User: The target is an HMA domain-containing protein.

Target sequence: MNPATLLQPYLDKYHLTLDHPAHGRVVLTSPDWPTHPDLQTTVQHALARLAGVSQVTSDGPGHLTVRYDSTVLRRLNPLTLLAVERRISQAYRRAGV

Starting binder: MDKYLLELKKALSKYPKVKLFIDGDDPDDPIYGARVSLGEGEDWYSFWVIYMPKYDPPYRVWLSEEIKFHYFDTLDEAVKFAEKKLN

This is the structural model for those sequences.
């Protein structure tokens, strides 16, 4: 499973840019995070809940690096995916973004 | 056992490999689900029937070969859809 395909519906919704610098690693960028650090933190923690995501680190304002195991992603629990999306949606709504 | 998980299990009782799940990230609005596993090895296939009681429509189906949720008003409609995809 390619994480870009899984994330594609959300990139436009949340004004995100996705970059693939290496296998097993993606970088998410948002113009909204530098002025909303609580939002960036919420996204970081929510993504870390997904099975197959081994680490989410903040490289500074506006950037999150997501490390993942592509073989584990195919066993993704759709309940967790729905909970993650809901948490992120609520955080964006609270922030007014 | 939660009543919503019991309803999912009952509706899927003809399948031998059903696992029940709950996601309690929001304890006031949990997400309930059942995974049905079919086949073995390379022929392995699964579908999920998911219930989110505060959403409209509240039932969803996830097929192991798709990256998309299918939405239904009732448990019966969700189960019939998943069973139709088995053929």
């Amino acid at each position: 499973m390619n994480p870009a395909t899984l994330l594609q519906p959300y990139l436009d919704k949340y004004h995100l840019t996705l970059d693939h610098p290496a296998h097993g690693r993606v970088v998410l960028t948002s113009p909204d995070w530098p002025t909303h650090p609580d939002l960036q933190t919420t996204v970081q923690h929510a993504l870390a809940r997904l099975a197959g995501v081994s680490q989410v680190t903040s490289d500074g304002p506006g950037h999150l690096t997501v490390r993942y195991d592509s073989t584990v992603l195919r066993r993704l629990n759709p309940l967790t995916l729905l909970a993650v999306e809901r948490r992120i949606s609520q955080a964006y709504r609270r922030a007014g973004v | 056992m939660d009543k919503y998980l019991l309803e999912l299990k009952k509706a899927l009782s003809k399948y031998p490999k059903v696992k029940l799940f709950i996601d309690g990230d929001d304890p006031d609005d949990p997400i309930y689900g059942a995974r049905v596993s079919l086949g073995e090895g390379e022929d392995w296939y699964s579908f999920w029937v998911i219930y989110m009681p505060k959403y409209d429509p509240p039932y969803r189906v996830w097929l192991s070969e798709e990256i998309k949720f299918h939405y239904f008003d009732t448990l019966d409609e969700a189960v019939k859809f998943a069973e139709k995809k088995l053929n």

Advisor: Every structure and binding effect described here is computed, not measured.

User: Binder Ile50, on strand 3, rests against target Pro78, Leu79 and Leu82. Briefly, what does Ile50Gln do to binding?

Advisor: It impairs predicted binding severely, and no reliable pose emerges. A polar amide probably suits this hydrophobic patch poorly. The starting design remains the incumbent, the best so far.

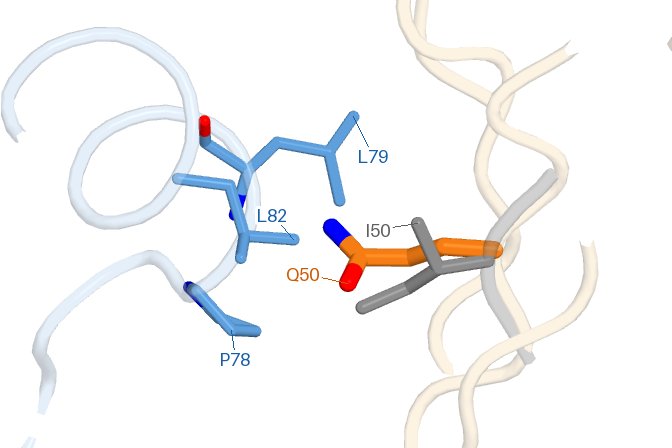
Ile50Gln overlaid on the earlier pose, with the old side chain gray, the new one orange, and target Pro78, Leu79 and Leu82 blue. Each close-up shows one of several predicted models, with close polar atoms joined by dashes; only those that persist from model to model count as bonds in the text.

User: Binder Asp25 forms salt bridges with target Arg49 and Arg87. Binder Ile31 touches target Leu79, Leu82, Ala83 and Arg86, and binder Phe69 meets target Pro78, Leu81 and Leu82. Weaker or stronger with Asp25Ser, Ile31Lys and Phe69Ser?

Advisor: Much weaker, by prediction, with no dependable pose. Losing two hydrophobic side chains is a plausible cause, though no single change can be blamed. The incumbent stays.

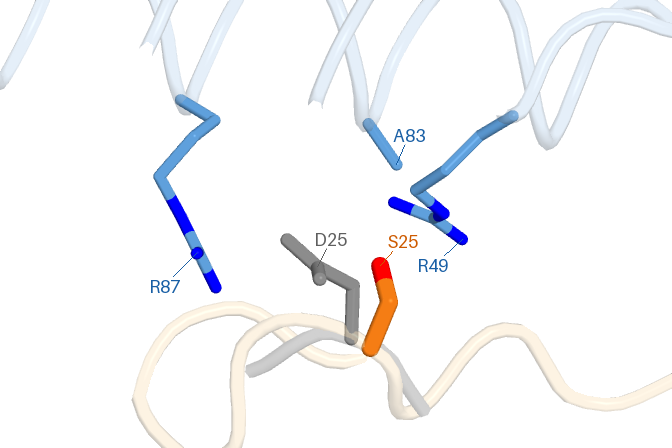
Asp25Ser overlaid on the earlier pose, near target Arg49, Ala83 and Arg87.

User: Any binding benefit from Ile31Val alone, trimming that strand 2 contact with the target helix?

Advisor: No predicted benefit, no harm, so it is not kept. The pose shifts, and valine retains only target Arg86. Binder Asp25 loses its salt bridges, but new ones from binder Asp23 and Arg60 to target Arg86 and Glu85, respectively, may compensate.

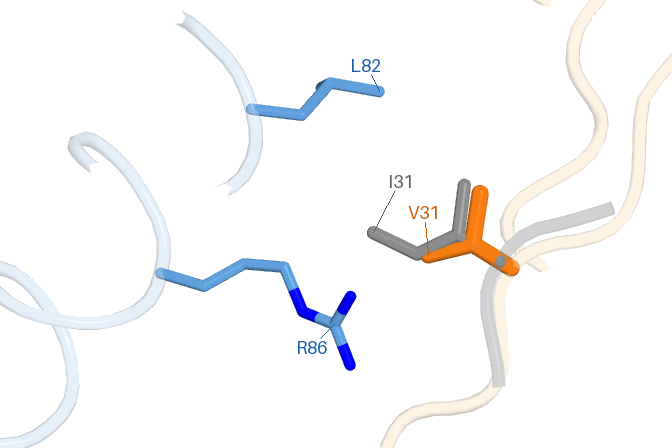
Ile31Val near target Leu82 and Arg86, with the old binder overlaid on the new pose.

User: Binder Asp23, on strand 1, pairs with target Arg49 and touches Leu79. Is Asp23Ser harmful or helpful?

Advisor: Neither, the predictions suggest, and the incumbent holds. Serine only grazes target Leu79 and Ala83. Binder Asp25 trades target Arg49 and Arg87 for Ala83 and Arg86, so this edge seems to have alternative charge partners.

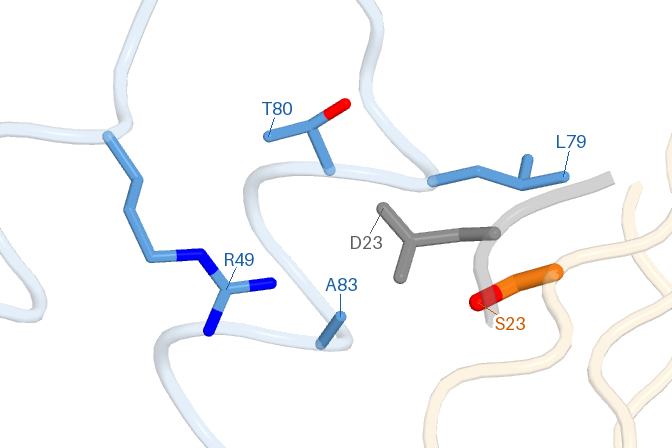
Asp23Ser beside target Arg49, Leu79, Thr80 and Ala83.

User: Binder Arg60, on strand 4, leans on target Leu82. What's the binding outcome of Arg60Met?

Advisor: A large predicted reduction, with no trustworthy pose, so arginine stays. Methionine could in principle pack against leucine too, and the contacts don't explain the loss.

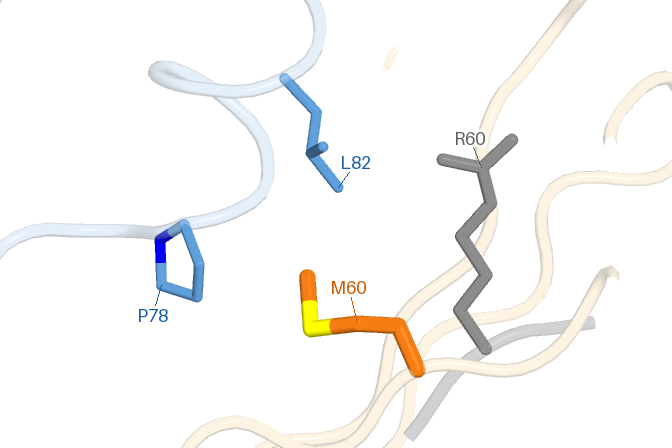
Arg60Met beside target Pro78 and Leu82.

User: Binder loop residue Asp29 holds target Arg86 through a salt bridge and a backbone hydrogen bond. How does Asp29Lys affect binding, together with Asp25Ala by the target's arginines and Ile50Arg on its hydrophobic patch?

Advisor: The trio greatly impairs modelled binding, leaves the pose unresolved and is dropped. Lysine may repel target Arg86, and arginine may bury a charge among leucines, but their effects aren't separated.

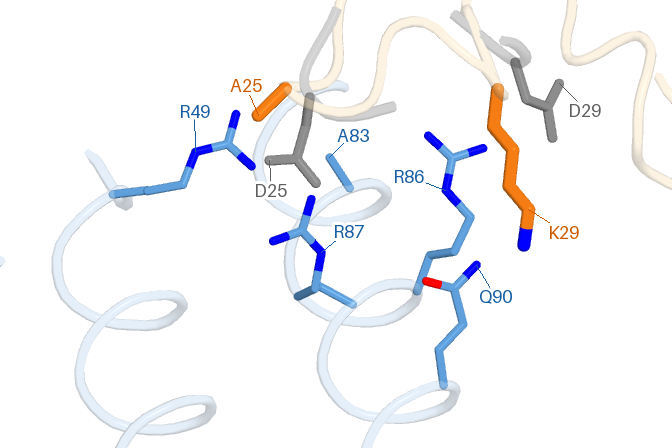
Asp25Ala and Asp29Lys overlaid on the earlier pose, near target Arg49, Ala83, Arg86, Arg87 and Gln90.

User: In the binder's loops, Asp25 pairs with target Arg49 and Arg87, Tyr55 touches target Arg86, and Glu42 has no steady partner. Weaker or stronger with Asp25Ala, Glu42Asp and Tyr55Ala?

Advisor: Neither, as computed, so the incumbent stays. None of the new residues holds a target contact, while binder Trp62 gains target Leu76. The Asp25 and Tyr55 contacts appear dispensable here.

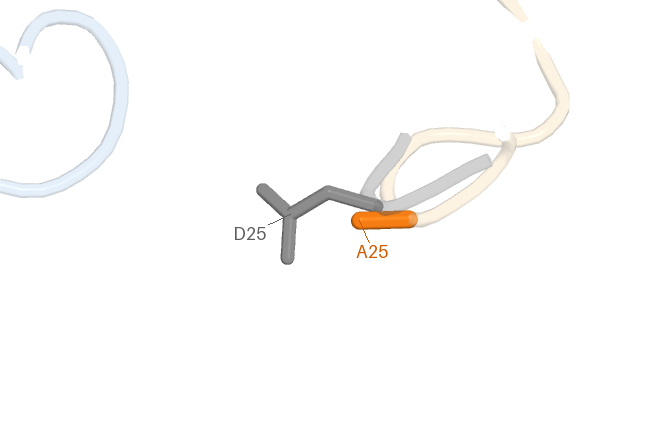
Asp25Ala, with the old binder overlaid on the new pose.

User: Binder Ile67, on strand 5, sits against target Thr5 and Leu6. Any benefit from Ile67Leu?

Advisor: Yes, a predicted benefit, and this variant becomes the incumbent. Leucine meets target Met1 instead, and binder Met52 gains target Leu82, though binder Asp25 no longer lies against target Arg49. Branching farther from the backbone may fit better beside the target's N-terminus.

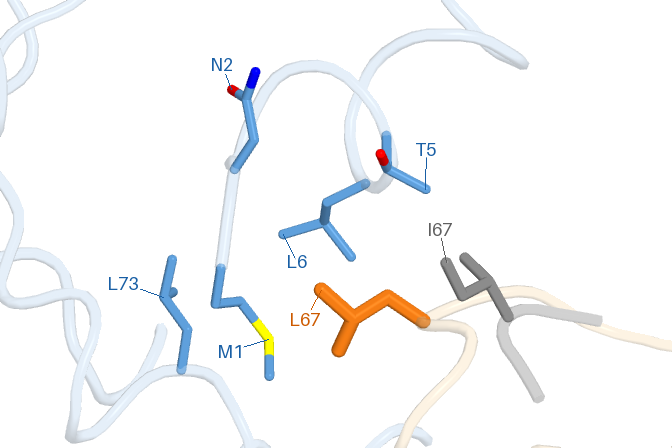
Ile67Leu among target Met1, Asn2, Thr5, Leu6 and Leu73.

User: Binder Asp25 now touches and pairs with target Arg87. Is Asp25Glu harmful or helpful?

Advisor: Apparently neither, in the model, and it isn't kept. The longer glutamate bridges to both target Arg49 and Arg87, while binder Ile31 loses target Ala83. The gain and loss may cancel.

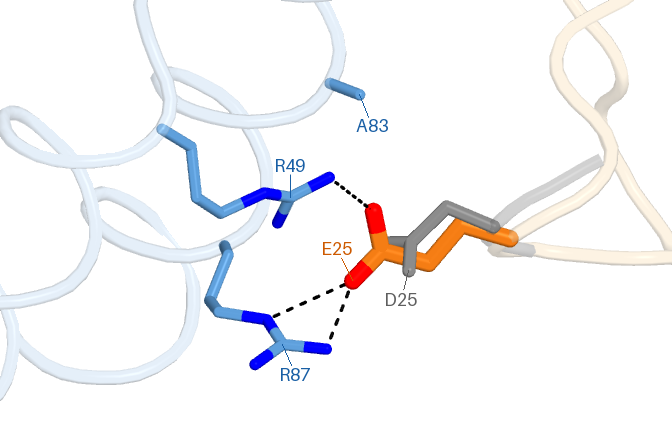
Asp25Glu near target Arg49, Ala83 and Arg87.

User: Binder Asp23 now just touches target Leu79. What's the binding outcome of Asp23Gln?

Advisor: A predicted improvement, which is carried forward. Glutamine lies against both target Leu79 and Ala83. A longer, neutral side chain probably suits this nonpolar stretch, outweighing lost contacts such as the salt bridge from binder Asp25 to target Arg87.

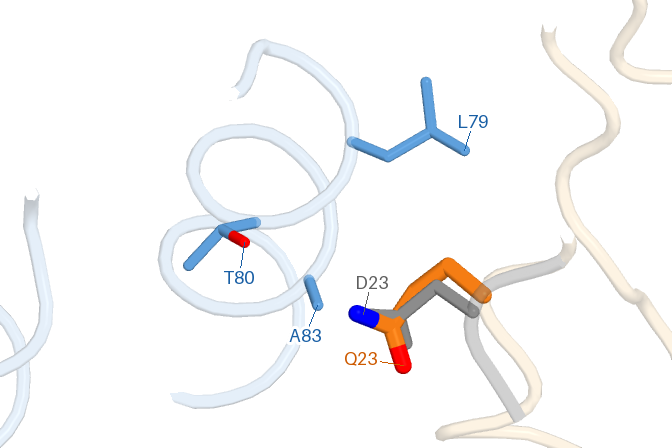
Asp23Gln beside target Leu79, Thr80 and Ala83.

User: Binder Ser46, on strand 3, makes no lasting target contact. Briefly, does Ser46Ala affect binding?

Advisor: No effect is predicted, and serine stays. Alanine finds no partner either. Binder Trp44 loses contacts with target Arg74 and Arg75 while binder Tyr45 picks up the latter, possibly part of an even trade.

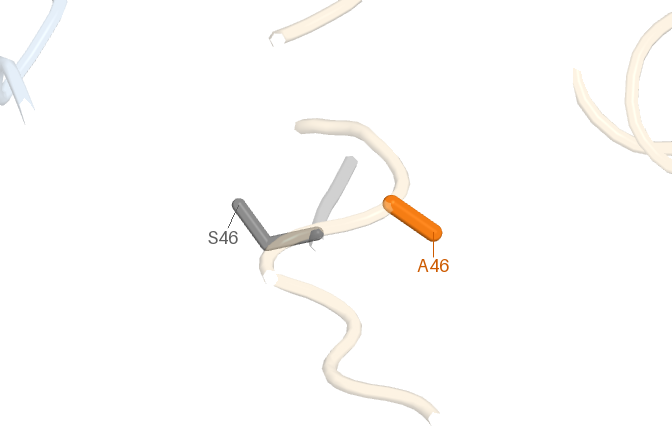
Ser46Ala on the binder.

User: Binder Phe21, on strand 1, grazes target Asn77 and Leu79. Binder Asp25 now touches target Ala83 and pairs with Arg86, while binder Glu83, in helix 2, has no steady contact. Weaker or stronger with Phe21Lys, Asp25Glu and Glu83Asp?

Advisor: Stronger, by prediction, and all three join the incumbent. Lys21 brushes target Leu79, Glu25 pairs with target Arg49, and Asp83 remains unengaged. Binder Tyr55 gains packing and a hydrogen bond with target Arg86, and binder Ile50 regains target Leu82. This rearrangement may explain the gain, but no change earns sole credit, and Asp25Glu alone is neutral in the earlier variant.

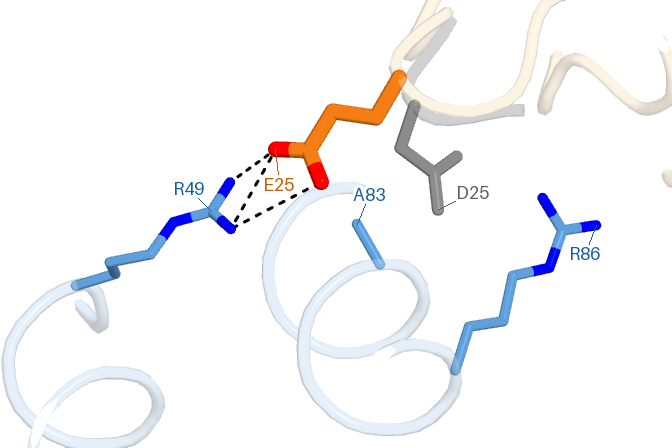
Asp25Glu near target Arg49, Ala83 and Arg86.

User: Binder Arg35, on strand 2, has no stable target partner. Any benefit from Arg35Glu?

Advisor: No benefit or harm is expected, so the incumbent holds. Glutamate also makes no steady contact, which is probably why reversing the charge matters little.

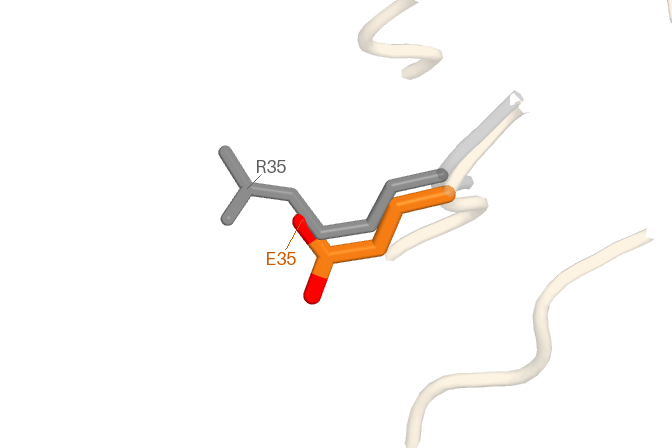
Arg35Glu on the binder.

User: On strands 3 to 5, binder Trp48 covers target Asn77, Pro78 and Leu79; binder Trp62 covers target Leu6, Leu76, Pro78 and Leu81; and binder Phe69 covers target Pro78, Leu81 and Leu82. Are Trp48Gln, Trp62Tyr and Phe69Val together harmful or helpful?

Advisor: Very harmful, the predictions suggest, with no convincing pose, so they are discarded. Shrinking all three likely dismantles the aromatic cradle around target Pro78, though each change's share is unknown.

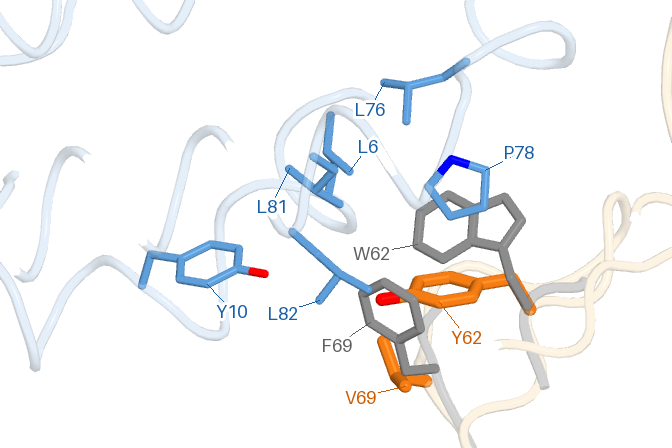
Trp62Tyr and Phe69Val overlaid on the earlier pose, near target Leu6, Tyr10, Leu76, Pro78, Leu81 and Leu82.

User: Binder loop residue Asp26 skims target Arg86, while binder Ile50 and Phe69 share the patch around target Pro78 and Leu82. What's the outcome of Asp26Gly, Ile50Val and Phe69Asp?

Advisor: A steep reduction in predicted binding, without a reliable pose. The incumbent stays. Placing a carboxylate against leucines is a likely cost, but the smaller valine and flexible glycine could contribute.

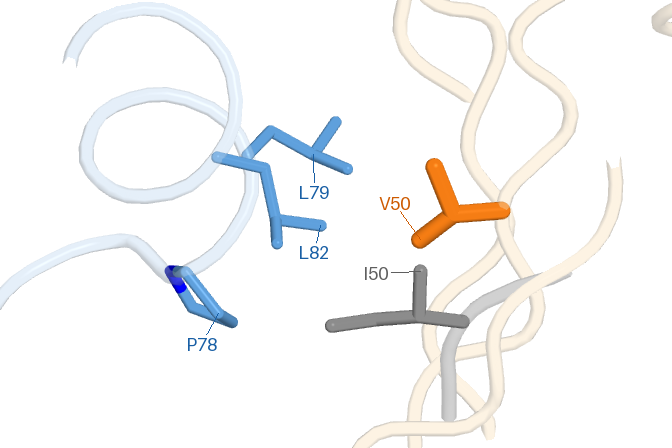
Ile50Val beside target Pro78, Leu79 and Leu82.

User: Binder Leu67 contacts target Met1 and Leu73. Briefly, what does Leu67Gly do to binding?

Advisor: It has essentially no computed effect, and leucine stays. Glycine only skims target Met1, Thr5 and Leu6. The contacts don't explain why leucine beats isoleucine yet can be removed so cheaply.

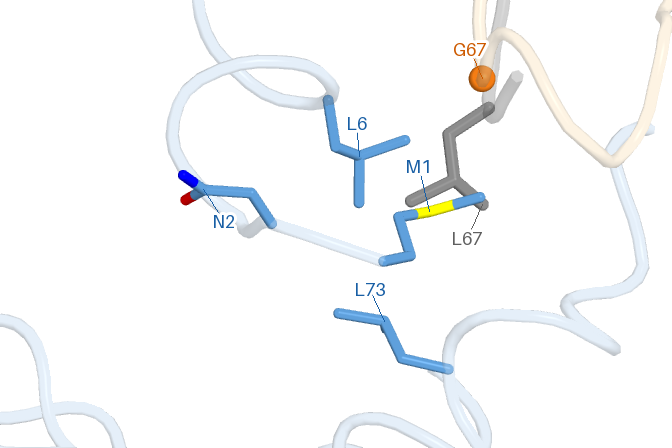
Leu67Gly near target Met1, Asn2, Leu6 and Leu73.

User: Binder Ser64, in a loop, lightly touches target Met1 and Arg74. Weaker or stronger with Ser64Glu?

Advisor: Weaker, as modelled, so it is dropped. Despite its complementary charge, glutamate merely brushes target Arg74 and Arg75. Binder Trp44 loses its packing and backbone hydrogen bond with target Arg74, and binder Arg35 comes close to target Arg75. That lost grip and like-charge repulsion may account for the decline.

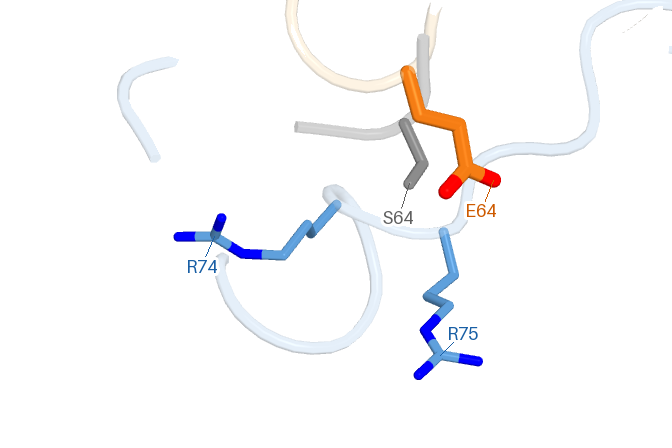
Ser64Glu beside target Arg74 and Arg75.

User: Which design is best overall?

Advisor: The incumbent carrying Phe21Lys, Asp23Gln, Asp25Glu, Ile67Leu and Glu83Asp. It is predicted to bind far better than the start, with a confidently modelled interface.

Final binder: MDKYLLELKKALSKYPKVKLKIQGEDPDDPIYGARVSLGEGEDWYSFWVIYMPKYDPPYRVWLSEELKFHYFDTLDEAVKFADKKLN

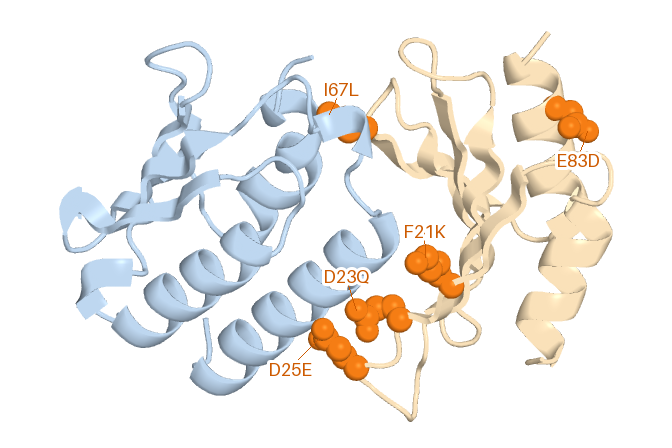
The final complex, with the target pale blue, the binder pale orange and side chains that differ from the start as orange spheres.

User: What does this target want from a binder?

Advisor: The predictions favor hydrophobic cover for target Pro78, Leu79, Leu81 and Leu82, supplied by binder Ile50 and the aromatic Trp48, Trp62 and Phe69. Of these, only Ile50 is tested alone. Beside this core, they favor neutral glutamine at binder position 23 and leucine over isoleucine at 67, although glycine is tolerated there. Position 31 accepts isoleucine or valine.

Around the rim, the favored design meets target Arg49 with binder Glu25, target Arg86 with binder Asp29 and Tyr55, and target Arg74 and Arg75 with binder Trp44. Several of these contacts seem exchangeable, and an extra salt bridge need not improve predicted binding.

The predictions argue against polar or charged side chains in the core, shrinking the aromatics together, replacing binder Arg60 with methionine, and putting glutamate at binder position 64, even with target arginines nearby.